# Shaping a minibinder for a bacterial TIR domain

A helix-borne tryptophan, with its broad aromatic face, is the landmark of this site on a TIR domain-containing protein from Solirubrobacter pauli. The binder is a helical miniprotein of 63 residues.

Target sequence: MSYEYDIFVSYTRAGVAGDWVRNYFHGELRGWLEETMETPPRIFWDRDIETGQNWPQKLQDALARSRFLVPVFTHTYFRSRWCMSEFDTMAARCEDAGDAALIFPVRFHGDRAQFPERARSIQDTDMRDWAYTTRGFADTSKYLDFVDAVKALCQAIAAAVPHAPAWSADWPTLQVTPTAPAPMVVVPRL

Starting binder: DEELEEAVRAVEEALREYEENPSPEIYFKVMYAFMGLLDLYPLGSEGFQEAYREWQEFQERNQ

Computed backbone of the complex, before any changes:
């Protein structure tokens, strides 16, 4: 048994952060990790969830088999139970592994002073100046600076690989799935 | 409150879009909308249980 993924990209999948990850960040991350790592990077993101899968279970299983977390920090990220469960699971692993560097945040939006304390304690890559979702961003000069920031992130990740712990079946996993849902009488008009 | 209404609307819109064009891309749009809705309810609340059941019913239809 070993890691299935090198990187778990943790983000709010609805909204602008999700659009940015899908449109720009994931592709550049994959491409530059391929140039920086000795082996092809295995990146978990939303397109690794197959249709018909139980996504809460799939997210937990994938996280448990991921070496590093790349959270995309926004206001909505810190309000998301799913995202914060992913972050806190890896933070607990960091403690169990002697404070190993396992979390490599990018700051999509927001000031660090407004982040939860546990997120402020971790160095992030500031990408706020390049947080565009619109078509045409890749044709701007700002895109070159965005790519430089992604390359710096990839270098930090690659440098951490030799110090990452071996995979363990005993790492904690935070649960967010309901234990025993009671039938509901009324559903919002869906 | 306003946030909840927007999340419900997003689920409803994604479900209608999927009904018109059942595709993997729209399936993920439905899934993302449910993720957003579920985040707004306390874990184990009636609203959470109802929303989660609706997601499970949608998921079962697509197996």
């Amino acid at each position: 048994m070993s890691y299935e993924y090198d990187i778990f990209v943790s983000y709010t999948r609805a909204g602008v952060a999700g659009d940015w990850v899908r449109n720009y960040f994931h592709g550049e991350l994959r491409g530059w990790l391929e140039e920086t790592m000795e082996t092809p990077p295995r990146i978990f993101w939303d397109r690794d969830i197959e249709t018909g899968q139980n996504w809460p279970q799939k997210l937990q299983d994938a996280l448990a088999r991921s070496r590093f977390l790349v959270p995309v920090f926004t206001h909505t990220y810190f309000r998301s139970r799913w995202c914060m469960s992913e972050f806190d699971t890896m933070a607990a692993r960091c403690e169990d592994a002697g404070d190993a560097a396992l979390i490599f945040p990018v700051r999509f939006h927001g000031d660090r002073a407004q982040f939860p304390e546990r997120a402020r304690s971790i160095q992030d890559t500031d990408m706020r100046d390049w947080a565009y979702t619109t078509r045409g961003f890749a044709d701007t000069s700002k895109y070159l600076d965005f790519v430089d920031a992604v390359k710096a992130l990839c270098q930090a990740i690659a440098a951490a690989v030799p110090h990452a712990p071996a995979w363990s079946a005993d790492w904690p996993t935070l649960q967010v799935t309901p234990t025993a849902p009671a039938p509901m009488v009324v559903v919002p008009r869906l | 409150d306003e946030e909840l209404e927007e999340a419900v609307r997003a689920v409803e819109e994604a479900l209608r879009e999927y009904e018109e064009n059942p595709s993997p891309e729209i399936y993920f749009k439905v899934m993302y909308a449910f993720m957003g809705l579920l985040d707004l309810y306390p874990l184990g609340s009636e609203g959470f249980q109802e929303a989660y059941r609706e997601w499970q019913e949608f998921q079962e239809r697509n197996q």

All structures and outcomes here are computed, and none has been measured.

That landmark is target Trp55, initially met by the binder's second and third helices. The site also includes target Arg13, Asp46, Arg47, Trp82 and the loop around Pro178. Each candidate makes replacements in the reference, the best binder so far, and is compared with it.

## Candidate 1

Do F28Y, K29R and L43Q improve binding to the target?

Prediction: No, a regression.

In the reference, binder Phe28 rests against target Ile49 and Glu50, binder Leu43 meets target Val176, and binder Lys29 has no lasting partner. Both contacting side chains become more polar, but no reliable complex emerges to show which change matters.

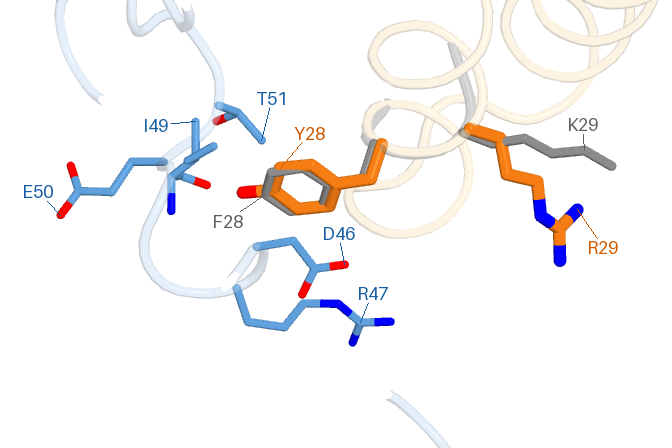
F28Y and K29R, overlaid on the reference pose near target Ile49 and Glu50, with old side chains gray, new ones orange and target residues blue. Here and below, any dashes link polar atoms that lie close in one sampled model; the text follows the consensus of the predictions, so the two can differ.

## Candidate 2

True or false: P24A, F28L and R53W change binding very little.

Prediction: False; binding deteriorates.

Binder Pro24 only grazes target Thr51. The other replacements remove the ring beside target Ile49 and the arginine that hydrogen-bonds to target Met184's backbone. Either loss could matter, but the new placement is too uncertain to tell.

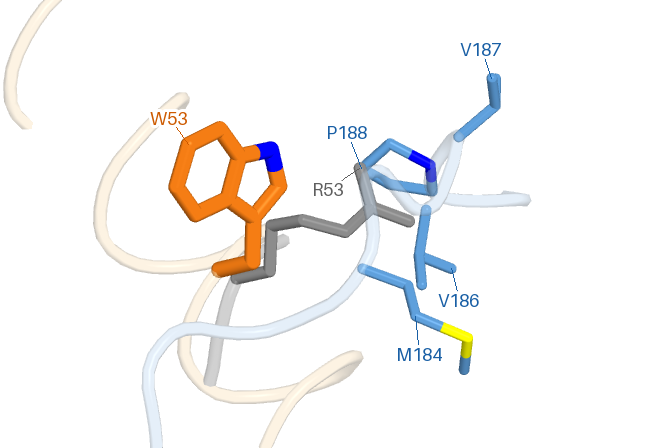
R53W near target Met184, Val186 and Val187.

## Candidate 3

Would F28Y and Q59M make the binder better?

Prediction: Probably not; it looks about unchanged.

Binder Tyr28 trades target Glu50 for Arg47 and adds a hydrogen bond to Ile49's backbone. Binder Met59 lies along target Gly52, Gln53 and Asn54, but cannot keep glutamine's backbone hydrogen bonds. Gains and losses may cancel, and the reference stays.

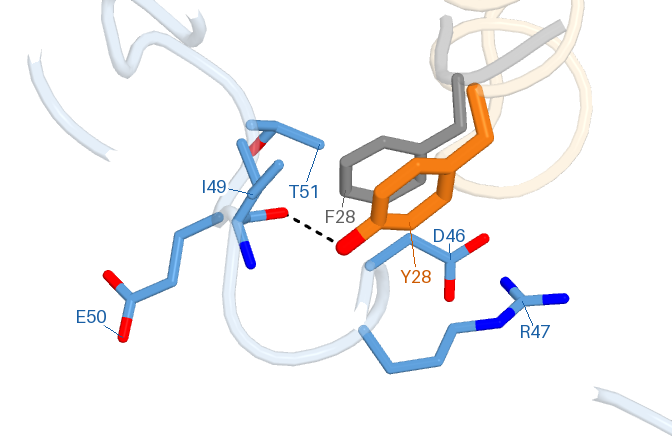
F28Y near target Arg47, Ile49 and Glu50.

## Candidate 4

Statement: E12K and P42R would impair recognition of the target. True?

Prediction: True, recognition would be impaired.

Binder Glu12 lies against target Arg189 and Leu190, while binder Pro42 brushes target Arg81. Both replacements put positive charge near an arginine, so repulsion is plausible, though no dependable pose is available to check.

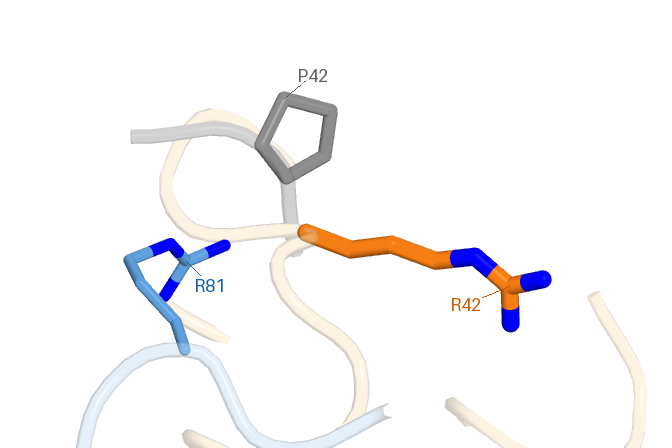
P42R, overlaid on the reference pose near target Arg81.

## Candidate 5

What's the binding verdict on W55M and Q59M?

Prediction: Favorable, with much stronger binding.

Binder Trp55 leans on target Trp55, whereas the slimmer Met55 meets target Pro56. Binder position 59 gives up its backbone hydrogen bonds and settles against target Asn54, Trp55 and Pro56.

The binder shifts. Its Glu25 forms a salt bridge with target Arg47, its Tyr32 hydrogen-bonds to that arginine, and its Phe28 reaches target Trp55. Some packing on target Ile49, Trp55 and Trp82 is lost elsewhere.

Flexible methionines may let the helices seat better. Q59M brings no net gain in candidate 3, which points toward W55M or the pairing, but neither is tested alone. This becomes the reference.

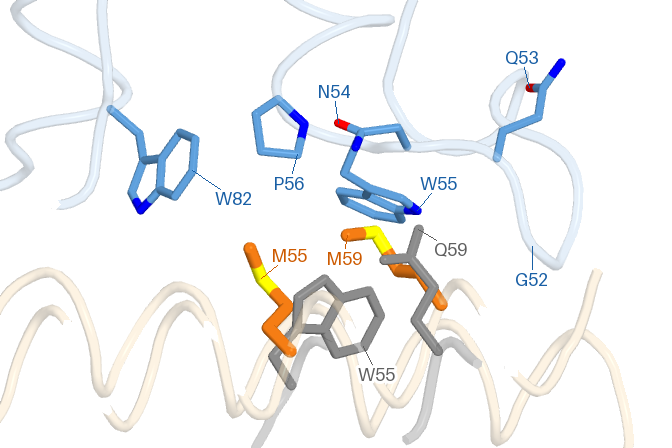
W55M and Q59M near target Asn54, Trp55 and Pro56.

## Candidate 6

Would Y32W, D39S and Y41F likely compromise the binder's hold?

Prediction: Yes, and severely.

Binder Tyr32 hydrogen-bonds to target Asp46 and Arg47, and binder Asp39 to target Ser80 and Arg81's backbone. Tryptophan lacks the hydroxyl, and serine lacks the reach and charge, which may explain why no convincing complex forms. Binder Tyr41 bonds to target Arg81 through its backbone, as phenylalanine could too.

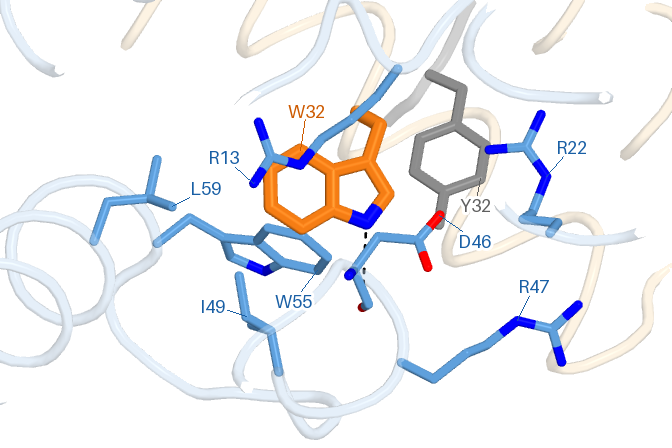
Y32W near target Arg13, Asp46 and Arg47.

## Candidate 7

Do P24S and M59F represent an improvement in binding?

Prediction: No, a step backward.

Binder Ser24 gains a glancing contact with target Thr51, and binder Phe59 keeps methionine's partners, target Asn54, Trp55 and Pro56. Binder Tyr27 gains contacts, while binder Met35 loses target Arg13 and binder Gln63 loses target Gly52. These exchanges do not clearly explain the decline.

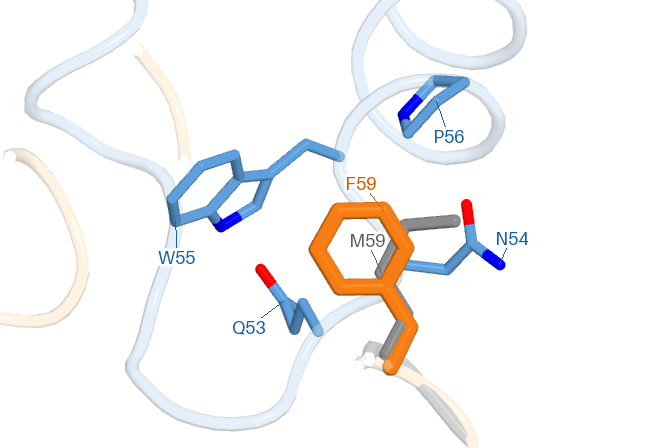
M59F near target Asn54, Trp55 and Pro56, with the reference overlaid on the new pose.

## Candidate 8

True or false: F28L and F48Y leave binding much as it is.

Prediction: False; binding deteriorates sharply.

Binder Leu28 still touches target Arg47 and Trp55. Binder Tyr48 keeps target Pro178 but loses Thr177, and binder Gln49 leaves that proline. Binder Tyr32, though unchanged, loses its hydrogen bonds to target Asp46 and Arg47. Removing the neighboring ring may unsettle it, although F48Y could also be responsible.

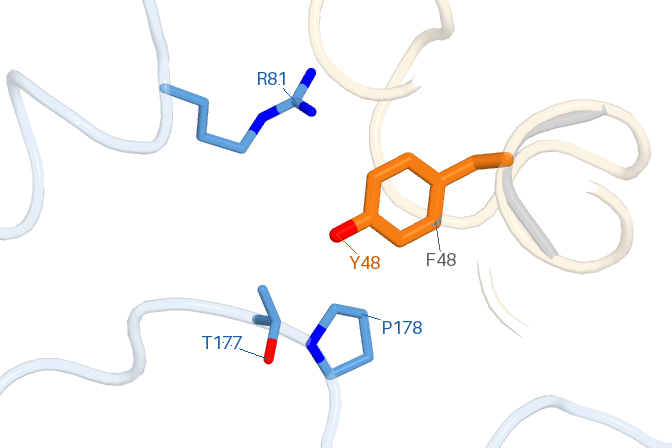
F48Y near target Thr177 and Pro178, with the reference overlaid on the new pose.

## Candidate 9

Would F28Y and M31L give a better binder?

Prediction: Probably not; it looks far worse.

Binder Phe28 and Met31 both cover target Trp55 in the reference. Now the binder moves: its Tyr28 merely skims target Ile49, its Leu31 has no steady partner, and its Met59 leaves target Pro56. Since candidate 3 tolerates Tyr28, suspicion falls on leucine, whose shorter, branched chain may fit the tryptophan poorly.

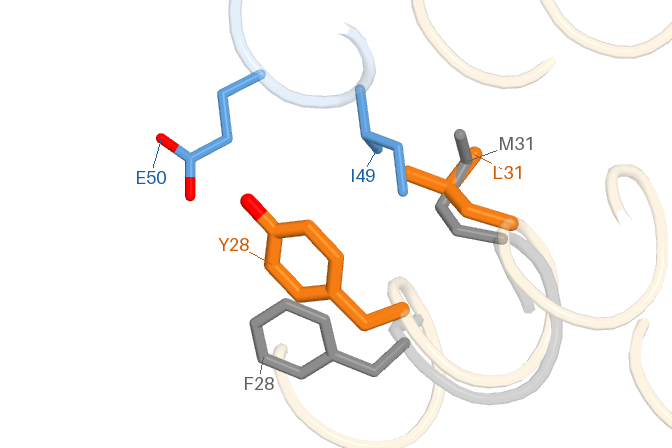
F28Y and M31L near target Ile49 and Glu50, with the reference overlaid on the new pose.

## Candidate 10

Statement: E25S, F28E and M35P would impair recognition. True?

Prediction: True, recognition would be badly impaired.

No credible pose remains. The replacements remove the salt bridge to target Arg47, put charge beside target Trp55, and discard the methionine spanning target Arg13, Trp55 and Trp82. Proline may also disrupt the binder's second helix. Any of these could suffice.

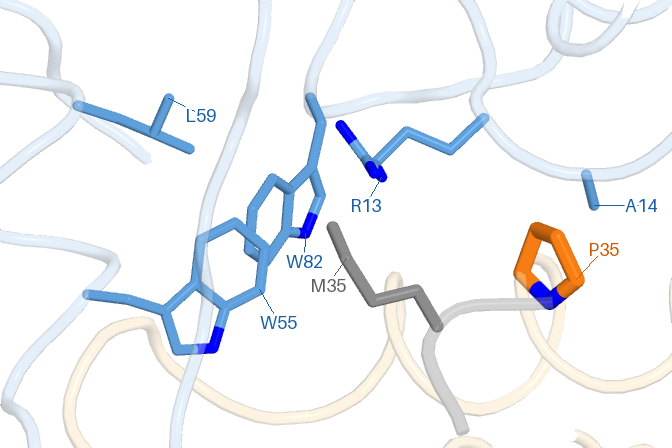
M35P near target Arg13, Trp55 and Trp82.

## Candidate 11

What's the binding verdict on Y27L, L43W and G44W?

Prediction: Unfavorable, with much weaker binding.

Binder Tyr27 rests on target Thr51 and hydrogen-bonds to Gly52's backbone, which a leucine side chain cannot do. Binder Leu43 meets target Arg81, and binder Gly44 passes near target Pro178 and Ala180. Adjacent tryptophans might crowd this loop, but their placement is unresolved.

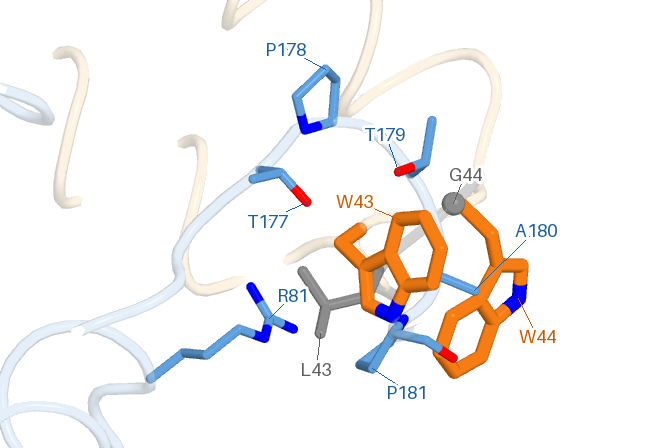
L43W and G44W, overlaid on the reference pose near target Arg81, Pro178 and Ala180.

## Candidate 12

Would M31L and G44F likely compromise the binder's hold?

Prediction: Yes, very substantially.

The binder again gives up the methionine on target Trp55 and the glycine near target Pro178, and it finds no settled position. Glycine permits turns that bulkier residues resist, but each position has already changed in a poor candidate, so the blame stays open.

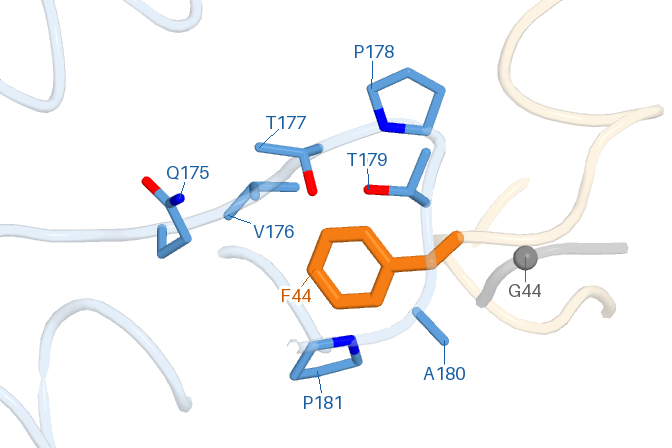
G44F, overlaid on the reference pose near target Pro178 and Ala180.

## Candidate 13

Do E3F, M31K and N62K improve binding?

Prediction: No, a large regression.

E3F removes a salt bridge with target Arg79, and N62K alters a faint contact with target Thr51 and Gly52. M31K brings a charged group to a nonpolar contact with target Trp55. Burying that charge could be costly, though no trustworthy complex confirms it.

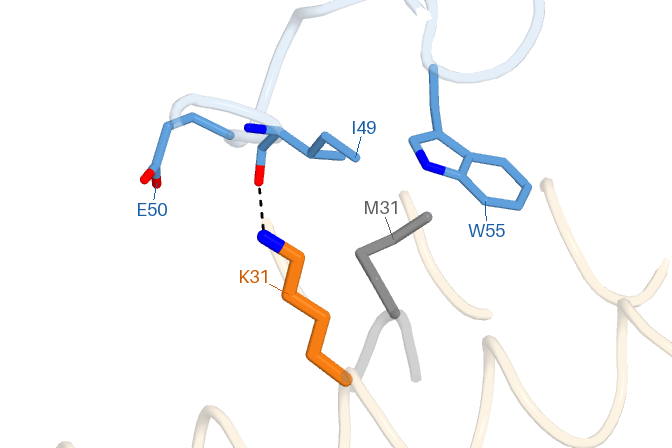
M31K near target Ile49, Glu50 and Trp55.

## Candidate 14

True or false: D39L and L43H make little difference to binding.

Prediction: False; binding falls steeply.

Binder Leu39 touches target Arg81 and Trp82 but loses aspartate's hydrogen bonds. Binder His43 leaves target Arg81 for the loop around Thr177, bonding to its backbone.

As the binder shifts, its Glu25 abandons target Arg47 and approaches the like-charged target Asp19, and its Tyr27 loses the bond to target Gly52. The new contacts, including a salt bridge from binder Glu3 to target Arg81, apparently cannot compensate.

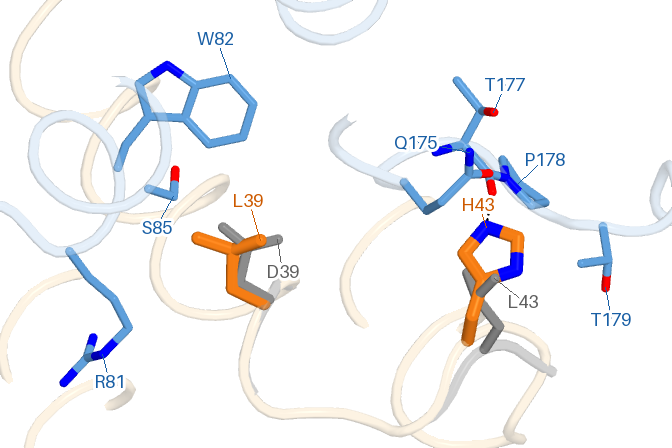
D39L and L43H near target Arg81, Trp82 and Thr177, with the reference overlaid on the new pose.

## Candidate 15

Would F28Y, K29R and Y52W make the binder better?

Prediction: Probably, yes.

Binder Tyr28 keeps phenylalanine's packing on target Arg47 and Trp55 and adds hydrogen bonds to the backbones of Arg47 and Ile49. Binder Trp52 retains target Pro56 and Pro178, while its larger ring also reaches Trp82, Val176 and Thr177. Binder Gln56 gains a hydrogen bond to target Asn54. Binder Arg29, like lysine, has no regular partner.

Earlier candidates with Tyr28 bring no gain, so Trp52 may be important, but it is not isolated. All three replacements enter the reference.

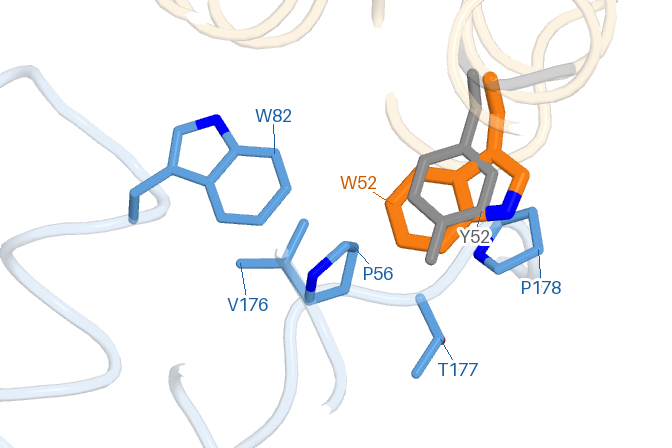
Y52W near target Pro56, Trp82 and Pro178.

## Candidate 16

Statement: L40V, E46P and Q63R would impair recognition. True?

Prediction: Not true; recognition stays about steady.

Binder Val40 picks up a light touch on target Arg81, binder position 46 still has no steady contact, and binder Arg63 meets target Gly52 as glutamine does. These positions seem peripheral, and the reference is retained.

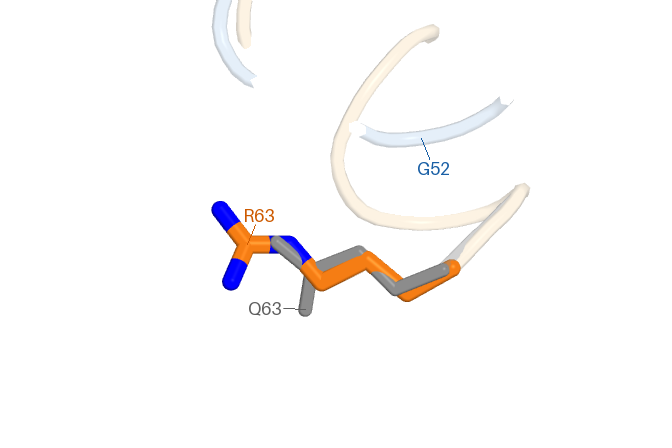
Q63R near target Gly52.

## Candidate 17

What's the binding verdict on Y28L, Y32D and W52V?

Prediction: Unfavorable, with far weaker binding.

The binder loses the tyrosines that cover target Trp55 and bond around Arg47, plus the tryptophan between target Pro56 and Pro178. Smaller side chains probably leave gaps, and binder Asp32 could repel target Asp46. With no reliable pose, these effects cannot be separated.

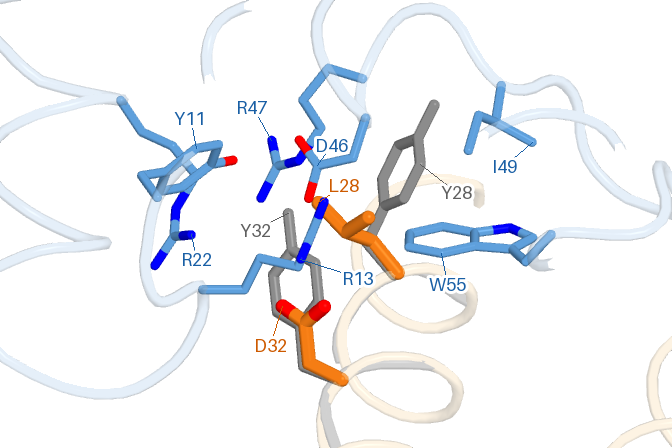
Y28L and Y32D, overlaid on the reference pose near target Asp46, Arg47 and Trp55.

## Candidate 18

Would E17A, G36A and L43Q likely compromise the binder's hold?

Prediction: Unlikely; the hold probably stays the same.

Binder positions 17 and 36 lack steady contacts before and after. Binder Gln43 keeps target Arg81 and adds hydrogen bonds to target Thr177. These may simply replace bonds to water, and the reference stands.

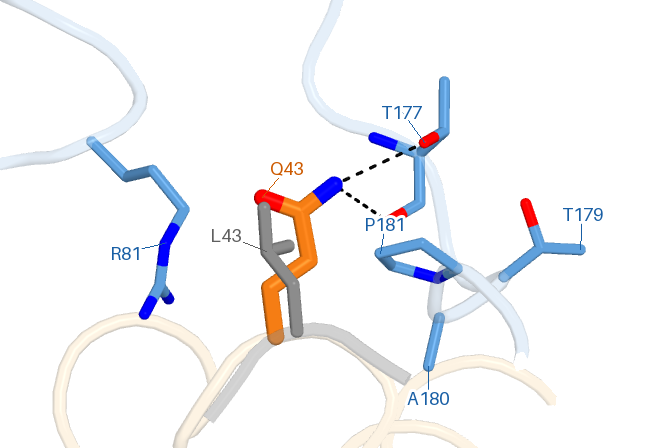
L43Q near target Arg81 and Thr177.

## What this target wants

The best design is candidate 15, carrying F28Y, K29R, Y52W, W55M and Q59M. Its modelled interface is well defined, and it is predicted to bind far better than the starting binder.

Final binder: DEELEEAVRAVEEALREYEENPSPEIYYRVMYAFMGLLDLYPLGSEGFQEAWREMQEFMERNQ

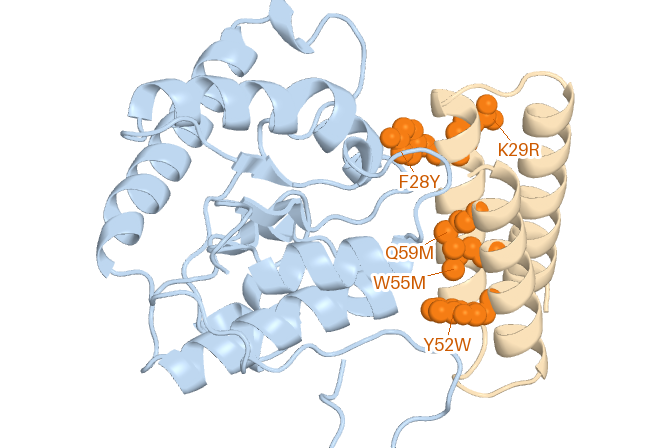
The final complex, with the target pale blue, the binder pale orange and side chains changed from the start as orange spheres.

The predictions favor nonpolar cover for target Trp55 and Pro56: methionines at binder positions 31, 35, 55 and 59, and a tryptophan at 52 reaching toward target Trp82 and Pro178, beside binder Phe48.

Around that core, they favor side chains that make polar contacts. Binder Tyr28 and Tyr32 combine packing with hydrogen bonds around target Asp46, Arg47 and Ile49, and binder Tyr27 bonds to target Gly52. Binder Glu25 pairs with target Arg47, while binder Asp39 holds target Ser80 and Arg81.

The predictions discourage leucine at binder position 28, leucine or lysine at 31, losing Tyr32 or Asp39, proline within the second helix, and bulky rings at 44. Each warning rests on combined replacements, so it remains an inference. Extra contacts are expected to help only when the central packing and hydrogen bonds survive, and even then a gain is not assured.